Designing a minibinder against Csm2

The target is the CRISPR system Cms protein Csm2 from Candidatus Kryptonia.

Target sequence: MAEQKYFLRKAETGEWVIKEELVTKEAEKIADELVGNNPRKPDLKSSQLRKFYMEVKALEDRVKAEKFDKIKPLVKMLKVKVNYQKGRGLVPPKFVDFITKCIDNVNDENDFKAFVTHFEAVVGYYYGKAEKFD

Starting binder sequence: SEEDLRKLARLLARMMKIIIKGEKATPEEREELERIRKEFHEGFVGNLSPEEDERLRELYREERRRQ

Computed backbone of the complex, before any changes:
């Protein structure tokens, strides 16, 4: 069975870099799904997106100070947290799907860094989907 | 404050501009990205009211149109 990198591709320099679509097309598609049909009343509230983003950034800060192997279980626990939030009616199923798919594919520190960048792109597109302003 | 929200919008727009360059980003842009990520995160994790959050979205759209 061929192992595939979910977040990363090998650049011509030999360097592992985030797949371009994860910061463009795919991030925008995810942001559209999180907003849903009414940009003035998104399916995922921005306050909930910010709260989860804070959790991810806190883990990123710890990875800078500690070995990723020590932090990896906490990264995997993000799936548990997002499912708990779903059970509380705080986040839509599409957000759970997004987080679950991403976290299932974080195996090492480089995957985690790419996930954070991907998530940042989703945030950027999400905030760009504000209601129609001239 | 309005000025703080505009700063966050500019930071997010600049972050996105560098992020989408991927491997084409210069070493200087990569260093800038790390610095502005910290600055954005510090402001973004602050307590934004629903009104401030909506205003940030408006300001970010304005900033993107300037691109």
């Amino acid at each position: 069975m061929a192992e595939q990198k979910y977040f990363l591709r090998k650049a011509e320099t030999g360097e592992w870099v985030i797949k371009e679509e994860l910061v463009t097309k795919e991030a925008e598609k995810i942001a559209d799904e999180l907003v849903g049909n009414n940009p003035r009343k998104p399916d995922l509230k921005s306050s909930q997106l910010r709260k989860f983003y804070m959790e991810v950034k806190a883990l990123e800060d710890r990875v800078k100070a500690e070995k990723f192997d020590k932090i990896k279980p906490l990264v995997k626990m993000l799936k548990v947290k997002v499912n708990y939030q779903k059970g509380r009616g705080l986040v839509p199923p599409k957000f759970v799907d997004f987080i679950t798919k991403c976290i299932d594919n974080v195996n090492d520190e480089n995957d985690f860094k790419a996930f954070v960048t991907h998530f940042e792109a989703v945030v950027g597109y999400y905030y760009g989907k504000a209601e129609k302003f001239d | 404050s309005e000025e703080d929200l505009r700063k966050l919008a500019r930071l997010l727009a600049r972050m996105m501009k560098i992020i989408i360059k991927g491997e084409k980003a210069t070493p200087e842009e990569r260093e800038e990205l790390e610095r502005i990520r910290k600055e954005f995160h510090e402001g973004f994790v602050g307590n934004l009211s629903p009104e401030e959050d909506e205003r940030l979205r408006e300001l970010y759209r304005e900033e993107r149109r300037r691109q």

All structures and binding outcomes described here come from computation, and none has been measured.

1. The change p.Arg37Tyr alters helix 2 of the starting binder, the first baseline. Arg37 hydrogen-bonds to target Thr117 and lies against target Glu120, forming a salt bridge. Predicted binding deteriorates sharply. The variant cannot be placed reliably on the target, so its contacts are unknown. Tyrosine probably fails to substitute because it lacks arginine's positive charge and flexible reach. Arg37 stays.

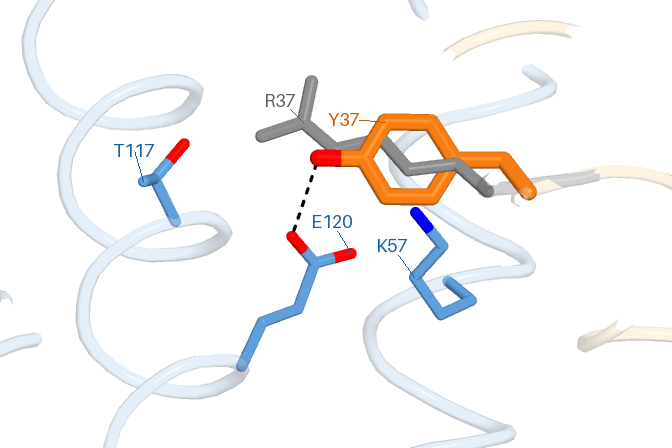
The p.Arg37Tyr site with target Lys57, Thr117 and Glu120; close-ups show the old side chain in gray, the new one in orange and target residues in blue. Dashes in these pictures mark polar contacts in a single prediction; the text goes by what most predictions agree on, which may be fewer bonds.

2. The change p.Asp4Glu lengthens an acidic side chain in helix 1 that has no stable contact with the target. Modeled engagement persists essentially unchanged. Glu4 also finds no partner, and binder Asp53 stops packing against target Arg50. Keeping the same charge outside the interface presumably matters little. The baseline keeps Asp4.

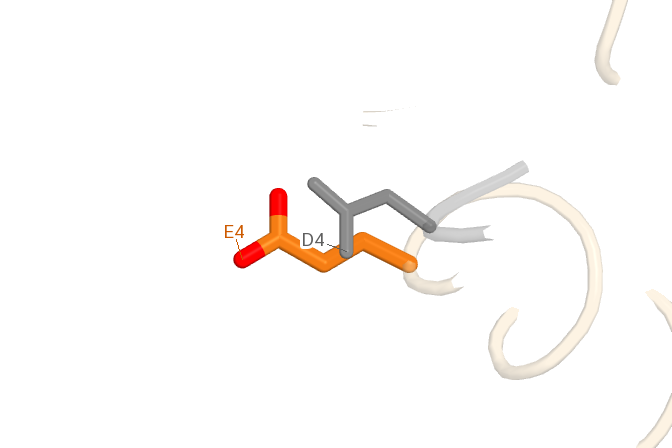
The p.Asp4Glu site, with no target residue near enough to draw.

3. The change p.Phe44Asp falls in the loop between helices 2 and 3, where Phe44 rests against target Arg50, Tyr53, Val123 and Tyr127. In the model, it appears to impair binding. Asp44 makes no lasting contact, and binder Leu12, Ile20 and His41 lose packing, although new contacts form elsewhere. A short, charged side chain is probably a poor match for this largely nonpolar patch. The change is discarded.

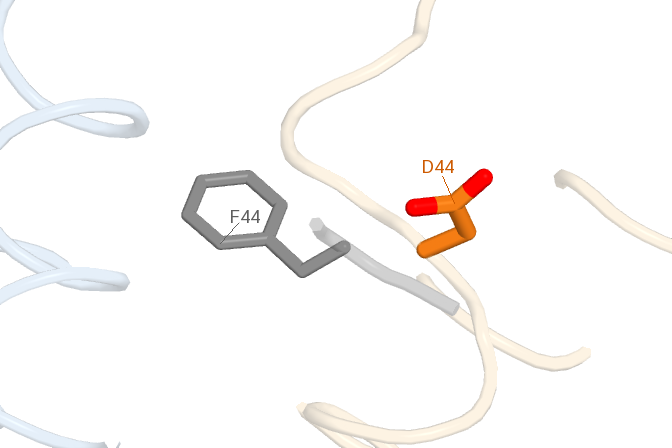
The p.Phe44Asp site, with the old binder overlaid on the new pose and no target residue near enough to draw.

4. The change p.Arg57Asp reverses a charge in helix 3, where Arg57 lies against target Tyr127 and Ala130. It is expected to lower affinity. Asp57 hydrogen-bonds to target Ser46 and forms a salt bridge with target Arg50, but the binder now sits differently. These attractive local contacts apparently do not repay the loss of the original packing. Arg57 is retained.

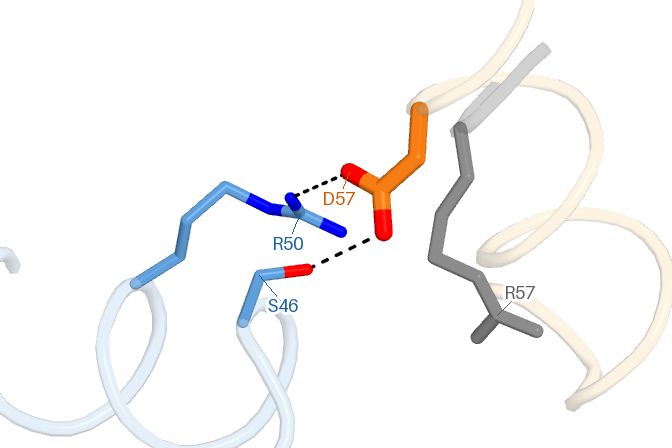
The p.Arg57Asp site with target Ser46 and Arg50, the old binder overlaid on the new pose.

5. The change p.Leu56Tyr enlarges a helix 3 residue that touches target Tyr127. With it, the binder is predicted to bind less readily. Tyr56 still meets that tyrosine, and binder Tyr60 gains a hydrogen bond to the backbone of target Gly124. However, packing is lost between binder Phe44 and target Val123, and between binder Asp53 and target Tyr127. The larger ring may unsettle its neighbors. Leu56 stays.

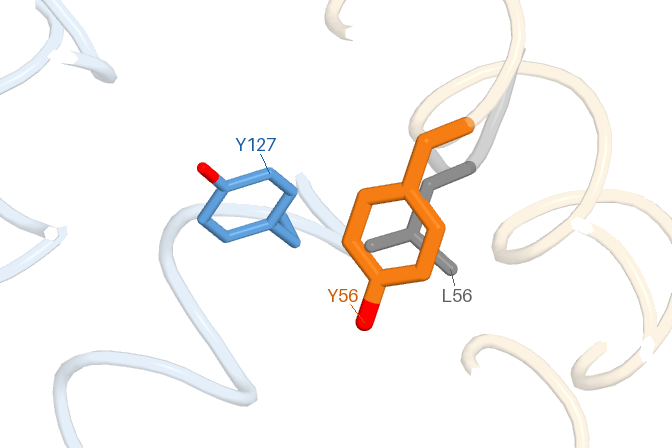
The p.Leu56Tyr site with target Tyr127.

6. The change p.Tyr60Phe removes the hydroxyl from a helix 3 ring that covers target Tyr127 and Gly128. Predicted affinity is compromised. Phe60 keeps these contacts and adds target Gly124, so packing does not explain the result. The hydroxyl's ability to bond to the target Gly124 backbone may matter, as that bond appears in variants 3 and 5, though not in the baseline. Tyr60 is kept.

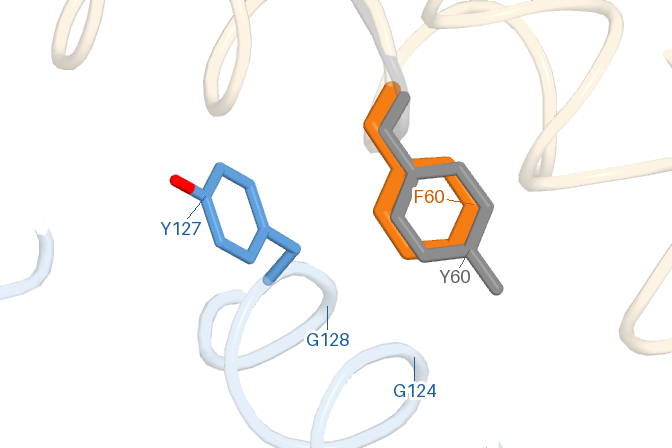
The p.Tyr60Phe site with target Gly124, Tyr127 and Gly128.

7. The change p.Met16Leu affects helix 1, where Met16 sits against target Ala121, Gly124 and Tyr125. Computed binding improves. Leu16 touches the same residues, and binder Tyr60 gains the hydrogen bond to the target Gly124 backbone. Small alanine and glycine residues let helices approach closely, and leucine, hydrophobic but less flexible than methionine, may settle on this surface at a lower entropic cost. This variant becomes the baseline.

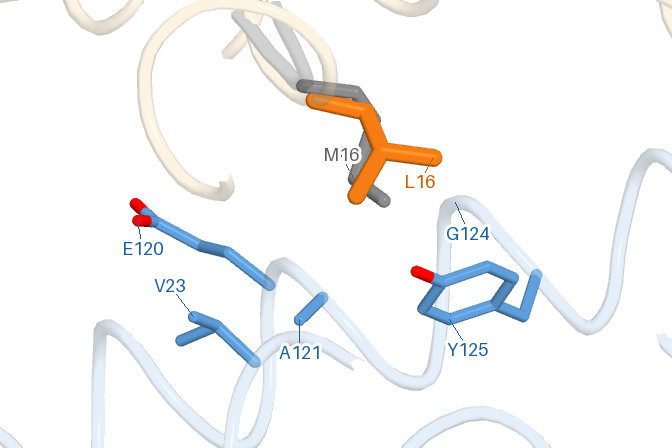
The p.Met16Leu site with target Val23, Glu120, Ala121, Gly124 and Tyr125.

8. The change p.His41Val replaces a polar ring in helix 2 that leans on target Lys57. Engagement of the target intensifies in the prediction. Val41 keeps that contact, while binder Val45 leaves target Tyr53 and binder Leu48 loses its backbone hydrogen bond to target Arg50. The contacts offer no clear explanation, though a compact nonpolar group may better suit the lysine's hydrocarbon stem. Val41 joins Leu16 in the baseline.

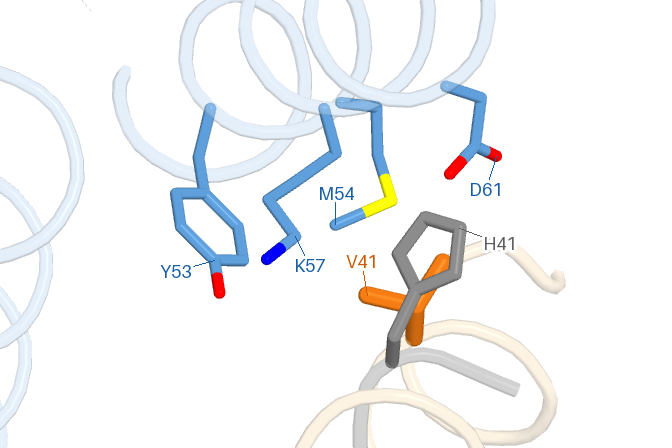
The p.His41Val site with target Tyr53, Met54, Lys57 and Asp61.

9. The change p.Glu23Ala trims a residue in the loop after helix 1 that forms a salt bridge with target Arg9. As modeled, it appears to leave binding largely unaffected. Ala23 touches target Val17 instead, and the backbone bond from binder Leu48 to target Arg50 returns. Either the salt bridge contributes little or these gains offset its loss. The baseline retains Glu23.

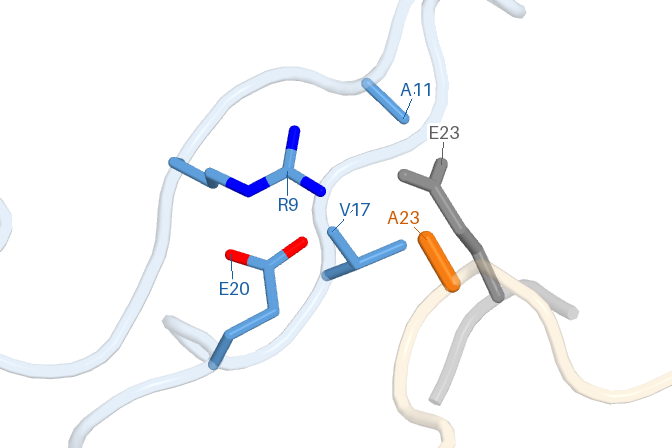
The p.Glu23Ala site with target Arg9, Ala11, Val17 and Glu20.

10. The change p.Asp53Lys reverses a charge in helix 3. Asp53 hydrogen-bonds to target Ser46 and Tyr127, rests against the latter, and pairs with target Arg50. The change is expected to lower affinity greatly. Lys53 turns to target Phe133 and Asp134, while binder Leu56 and Arg57 come away from target Tyr127. Lysine cannot accept hydrogen bonds as aspartate does, and the target arginine probably repels it. Asp53 stays.

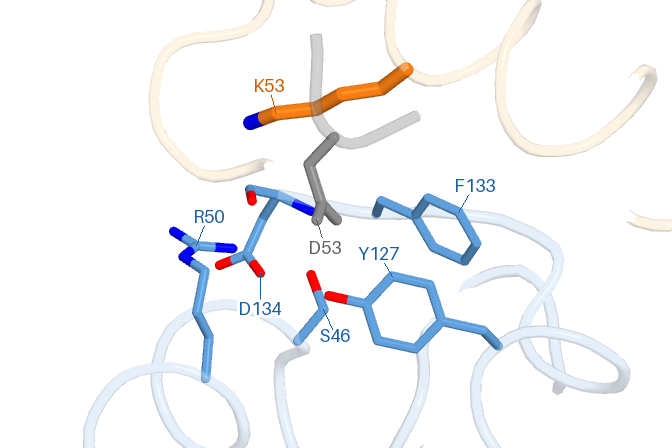
The p.Asp53Lys site with target Ser46, Arg50, Tyr127, Phe133 and Asp134.

11. The change p.Phe44Met substitutes a flexible chain for the loop's aromatic ring, which in this baseline contacts target Arg50, Tyr53, Met54 and Tyr127. The binder is predicted to bind much as before. Met44 keeps only target Arg50 and Met54 as partners. Comparison with aspartate suggests that nonpolar bulk helps here and that a ring is not essential. The change is not carried forward.

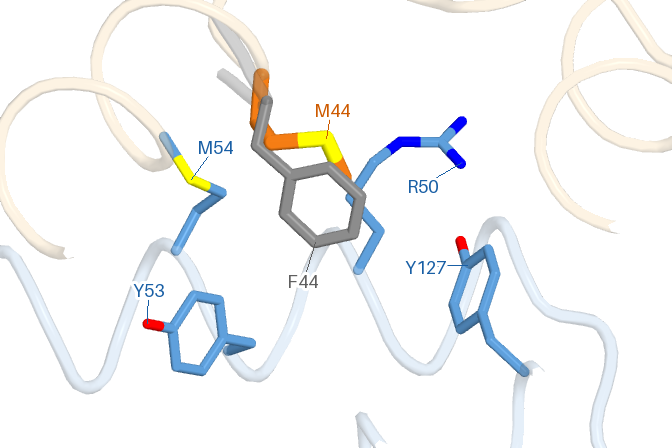
The p.Phe44Met site with target Arg50, Tyr53, Met54 and Tyr127.

12. The change p.Leu16Arg introduces a charge where helix 1 meets target Ala121, Gly124 and Tyr125. Computed affinity is severely compromised. Arg16 leaves that patch and hydrogen-bonds to the backbone of target Gly128, with the binder in a different pose. A close-fitting surface that accepts methionine and leucine probably cannot bury a long, charged side chain. Leu16 remains.

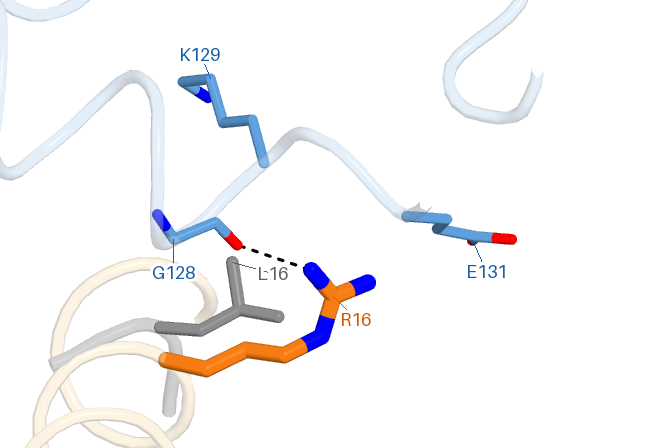
The p.Leu16Arg site with target Gly128, Lys129 and Glu131, the old binder overlaid on the new pose.

13. The change p.Phe44Trp enlarges the loop ring that lies against target Arg50, Tyr53, Met54 and Tyr127. Predicted binding improves. Trp44 keeps these partners and reaches target Val123, as does binder Leu12. The backbones of binder Trp44 and Gly46 hydrogen-bond to target Arg50, which gives up its salt bridge with binder Asp53, while binder Glu54 pairs with target Arg40. The broader indole probably fills the nonpolar patch more completely than phenylalanine or methionine. Trp44 enters the baseline alongside Leu16 and Val41.

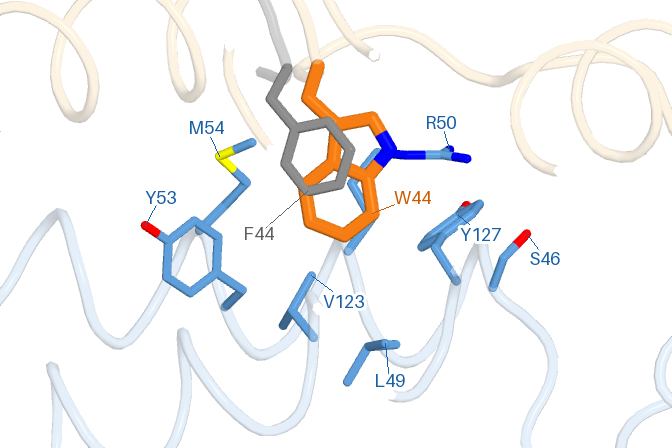
The p.Phe44Trp site with target Arg50, Tyr53, Met54, Val123 and Tyr127.

14. The change p.Pro50Glu lies near the start of helix 3, where proline makes no sustained target contact. Modeled engagement wanes. Glu50 has no steady partner either, but binder Arg57 loses a hydrogen bond to the backbone of target Tyr126. Any effect therefore seems indirect, perhaps because the rigid proline helps position the helix. Pro50 is kept.

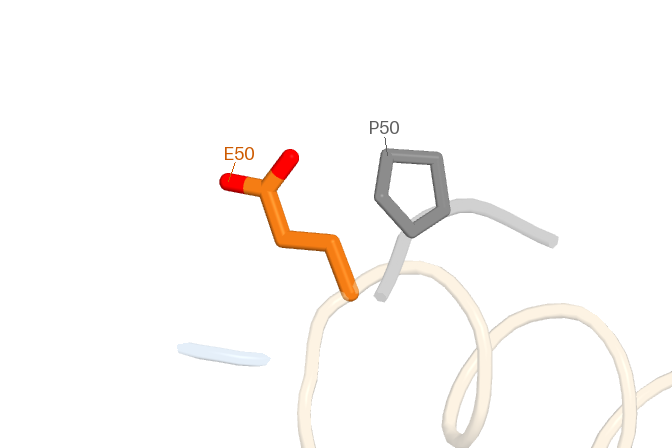
The p.Pro50Glu site, with no target residue near enough to draw.

15. The change p.Arg57Phe replaces the helix 3 arginine, which now bonds to the target Tyr126 backbone and lies along target Tyr127. In the model, it appears to impair binding severely. Phe57 touches target Ser46, Tyr126 and Tyr127 but cannot make the hydrogen bond. Despite some gains nearby, binder Val41 and Trp44 lose target Met54, and binder Gly46 loses its bond to target Arg50. Together with the aspartate variant, this suggests that the site favors a long, flexible hydrogen-bond donor. Arg57 stays.

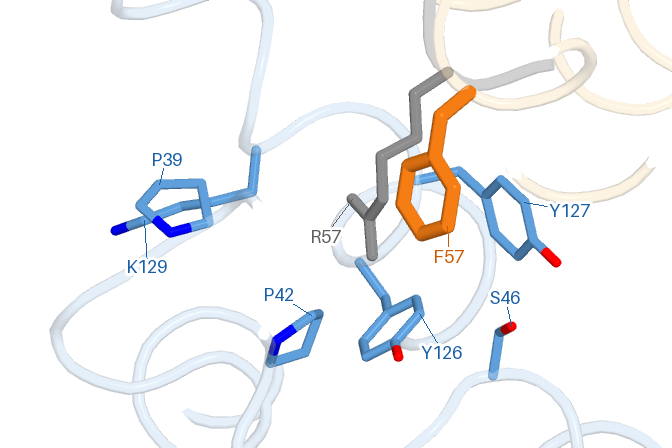
The p.Arg57Phe site with target Pro39, Pro42, Ser46, Tyr126, Tyr127 and Lys129.

16. The change p.Val45Gly removes a loop side chain that only grazes target Arg50 and Met54. It is expected to lower affinity. Gly45 is similarly marginal. Binder Asp53 regains its salt bridge, but the bonds from binder Gly46 to target Arg50 and from binder Arg57 to target Tyr126 disappear. Glycine may loosen the loop that presents binder Trp44. The baseline keeps Val45.

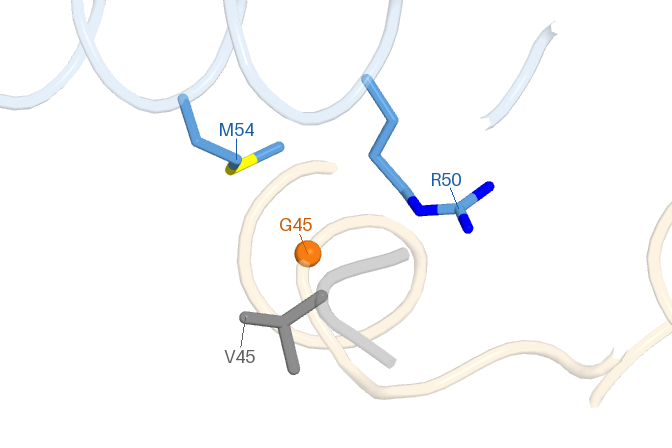
The p.Val45Gly site with target Arg50 and Met54.

17. The change p.Asp53Tyr puts a large ring in helix 3 where aspartate hydrogen-bonds to target Ser46 and Tyr127. Predicted affinity is heavily compromised. The new tyrosine bonds instead to target Arg50 and rests on target Phe133 and Asp134, while binder Gly46 loses its bond to that arginine. Since this baseline already lacks the Asp53 salt bridge, the likely loss shared with the lysine variant is a short, well-placed hydrogen-bond acceptor. Asp53 is retained.

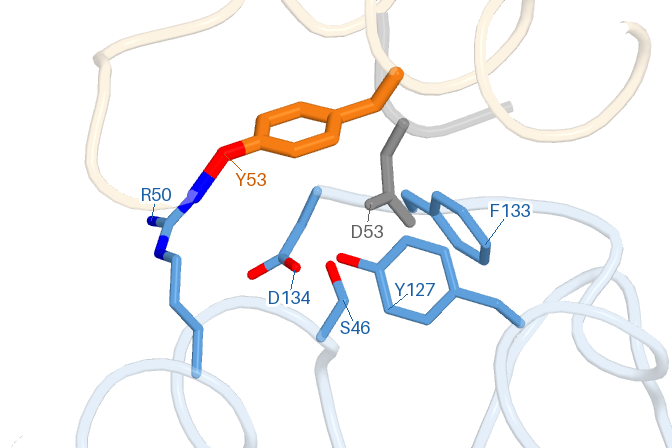
The p.Asp53Tyr site with target Ser46, Arg50, Tyr127, Phe133 and Asp134.

The best design overall is variant 13, which combines p.Met16Leu, p.His41Val and p.Phe44Trp. Its interface is modeled with confidence, and its predicted binding is far better than that of the starting binder.

Final binder sequence: SEEDLRKLARLLARMLKIIIKGEKATPEEREELERIRKEFVEGWVGNLSPEEDERLRELYREERRRQ

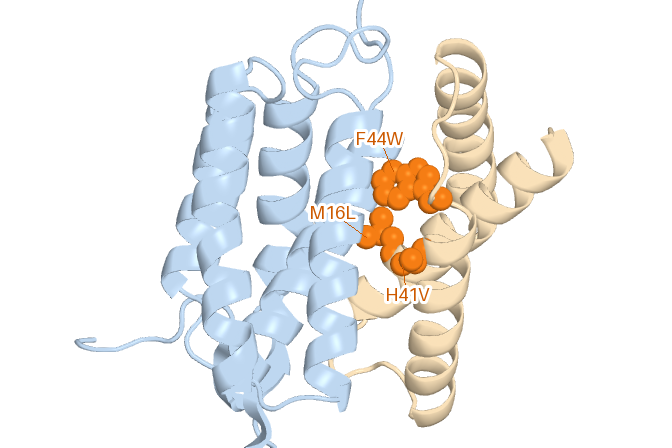
The final complex, with the target in pale blue, the binder in pale orange and side chains that differ from the start as orange spheres.

The predictions favor a binder that covers the target helix from Thr117 to Gly128 and the adjoining surface around target Arg50, Tyr53 and Met54. Nonpolar side chains carry much of this interface. Among those tried, the preferred ones are leucine at binder position 16, valine at 41 and tryptophan at 44, with leucine rather than tyrosine at 56.

They also favor precisely placed polar groups: binder Arg37 against target Thr117 and Glu120, binder Asp53 against target Ser46 and Tyr127, and binder Arg57 and Tyr60 reaching the target backbone at Tyr126 and Gly124, respectively. Binder Val45 and Pro50 are worth keeping despite little or no direct contact, probably for the shape they maintain, whereas positions 4 and 23 tolerate the changes tried.

The predictions disfavor charged residues at binder positions 16 and 44, charge reversal at 53 and 57, aromatic rings at 37, 53 and 57, and removal of the hydroxyl at 60.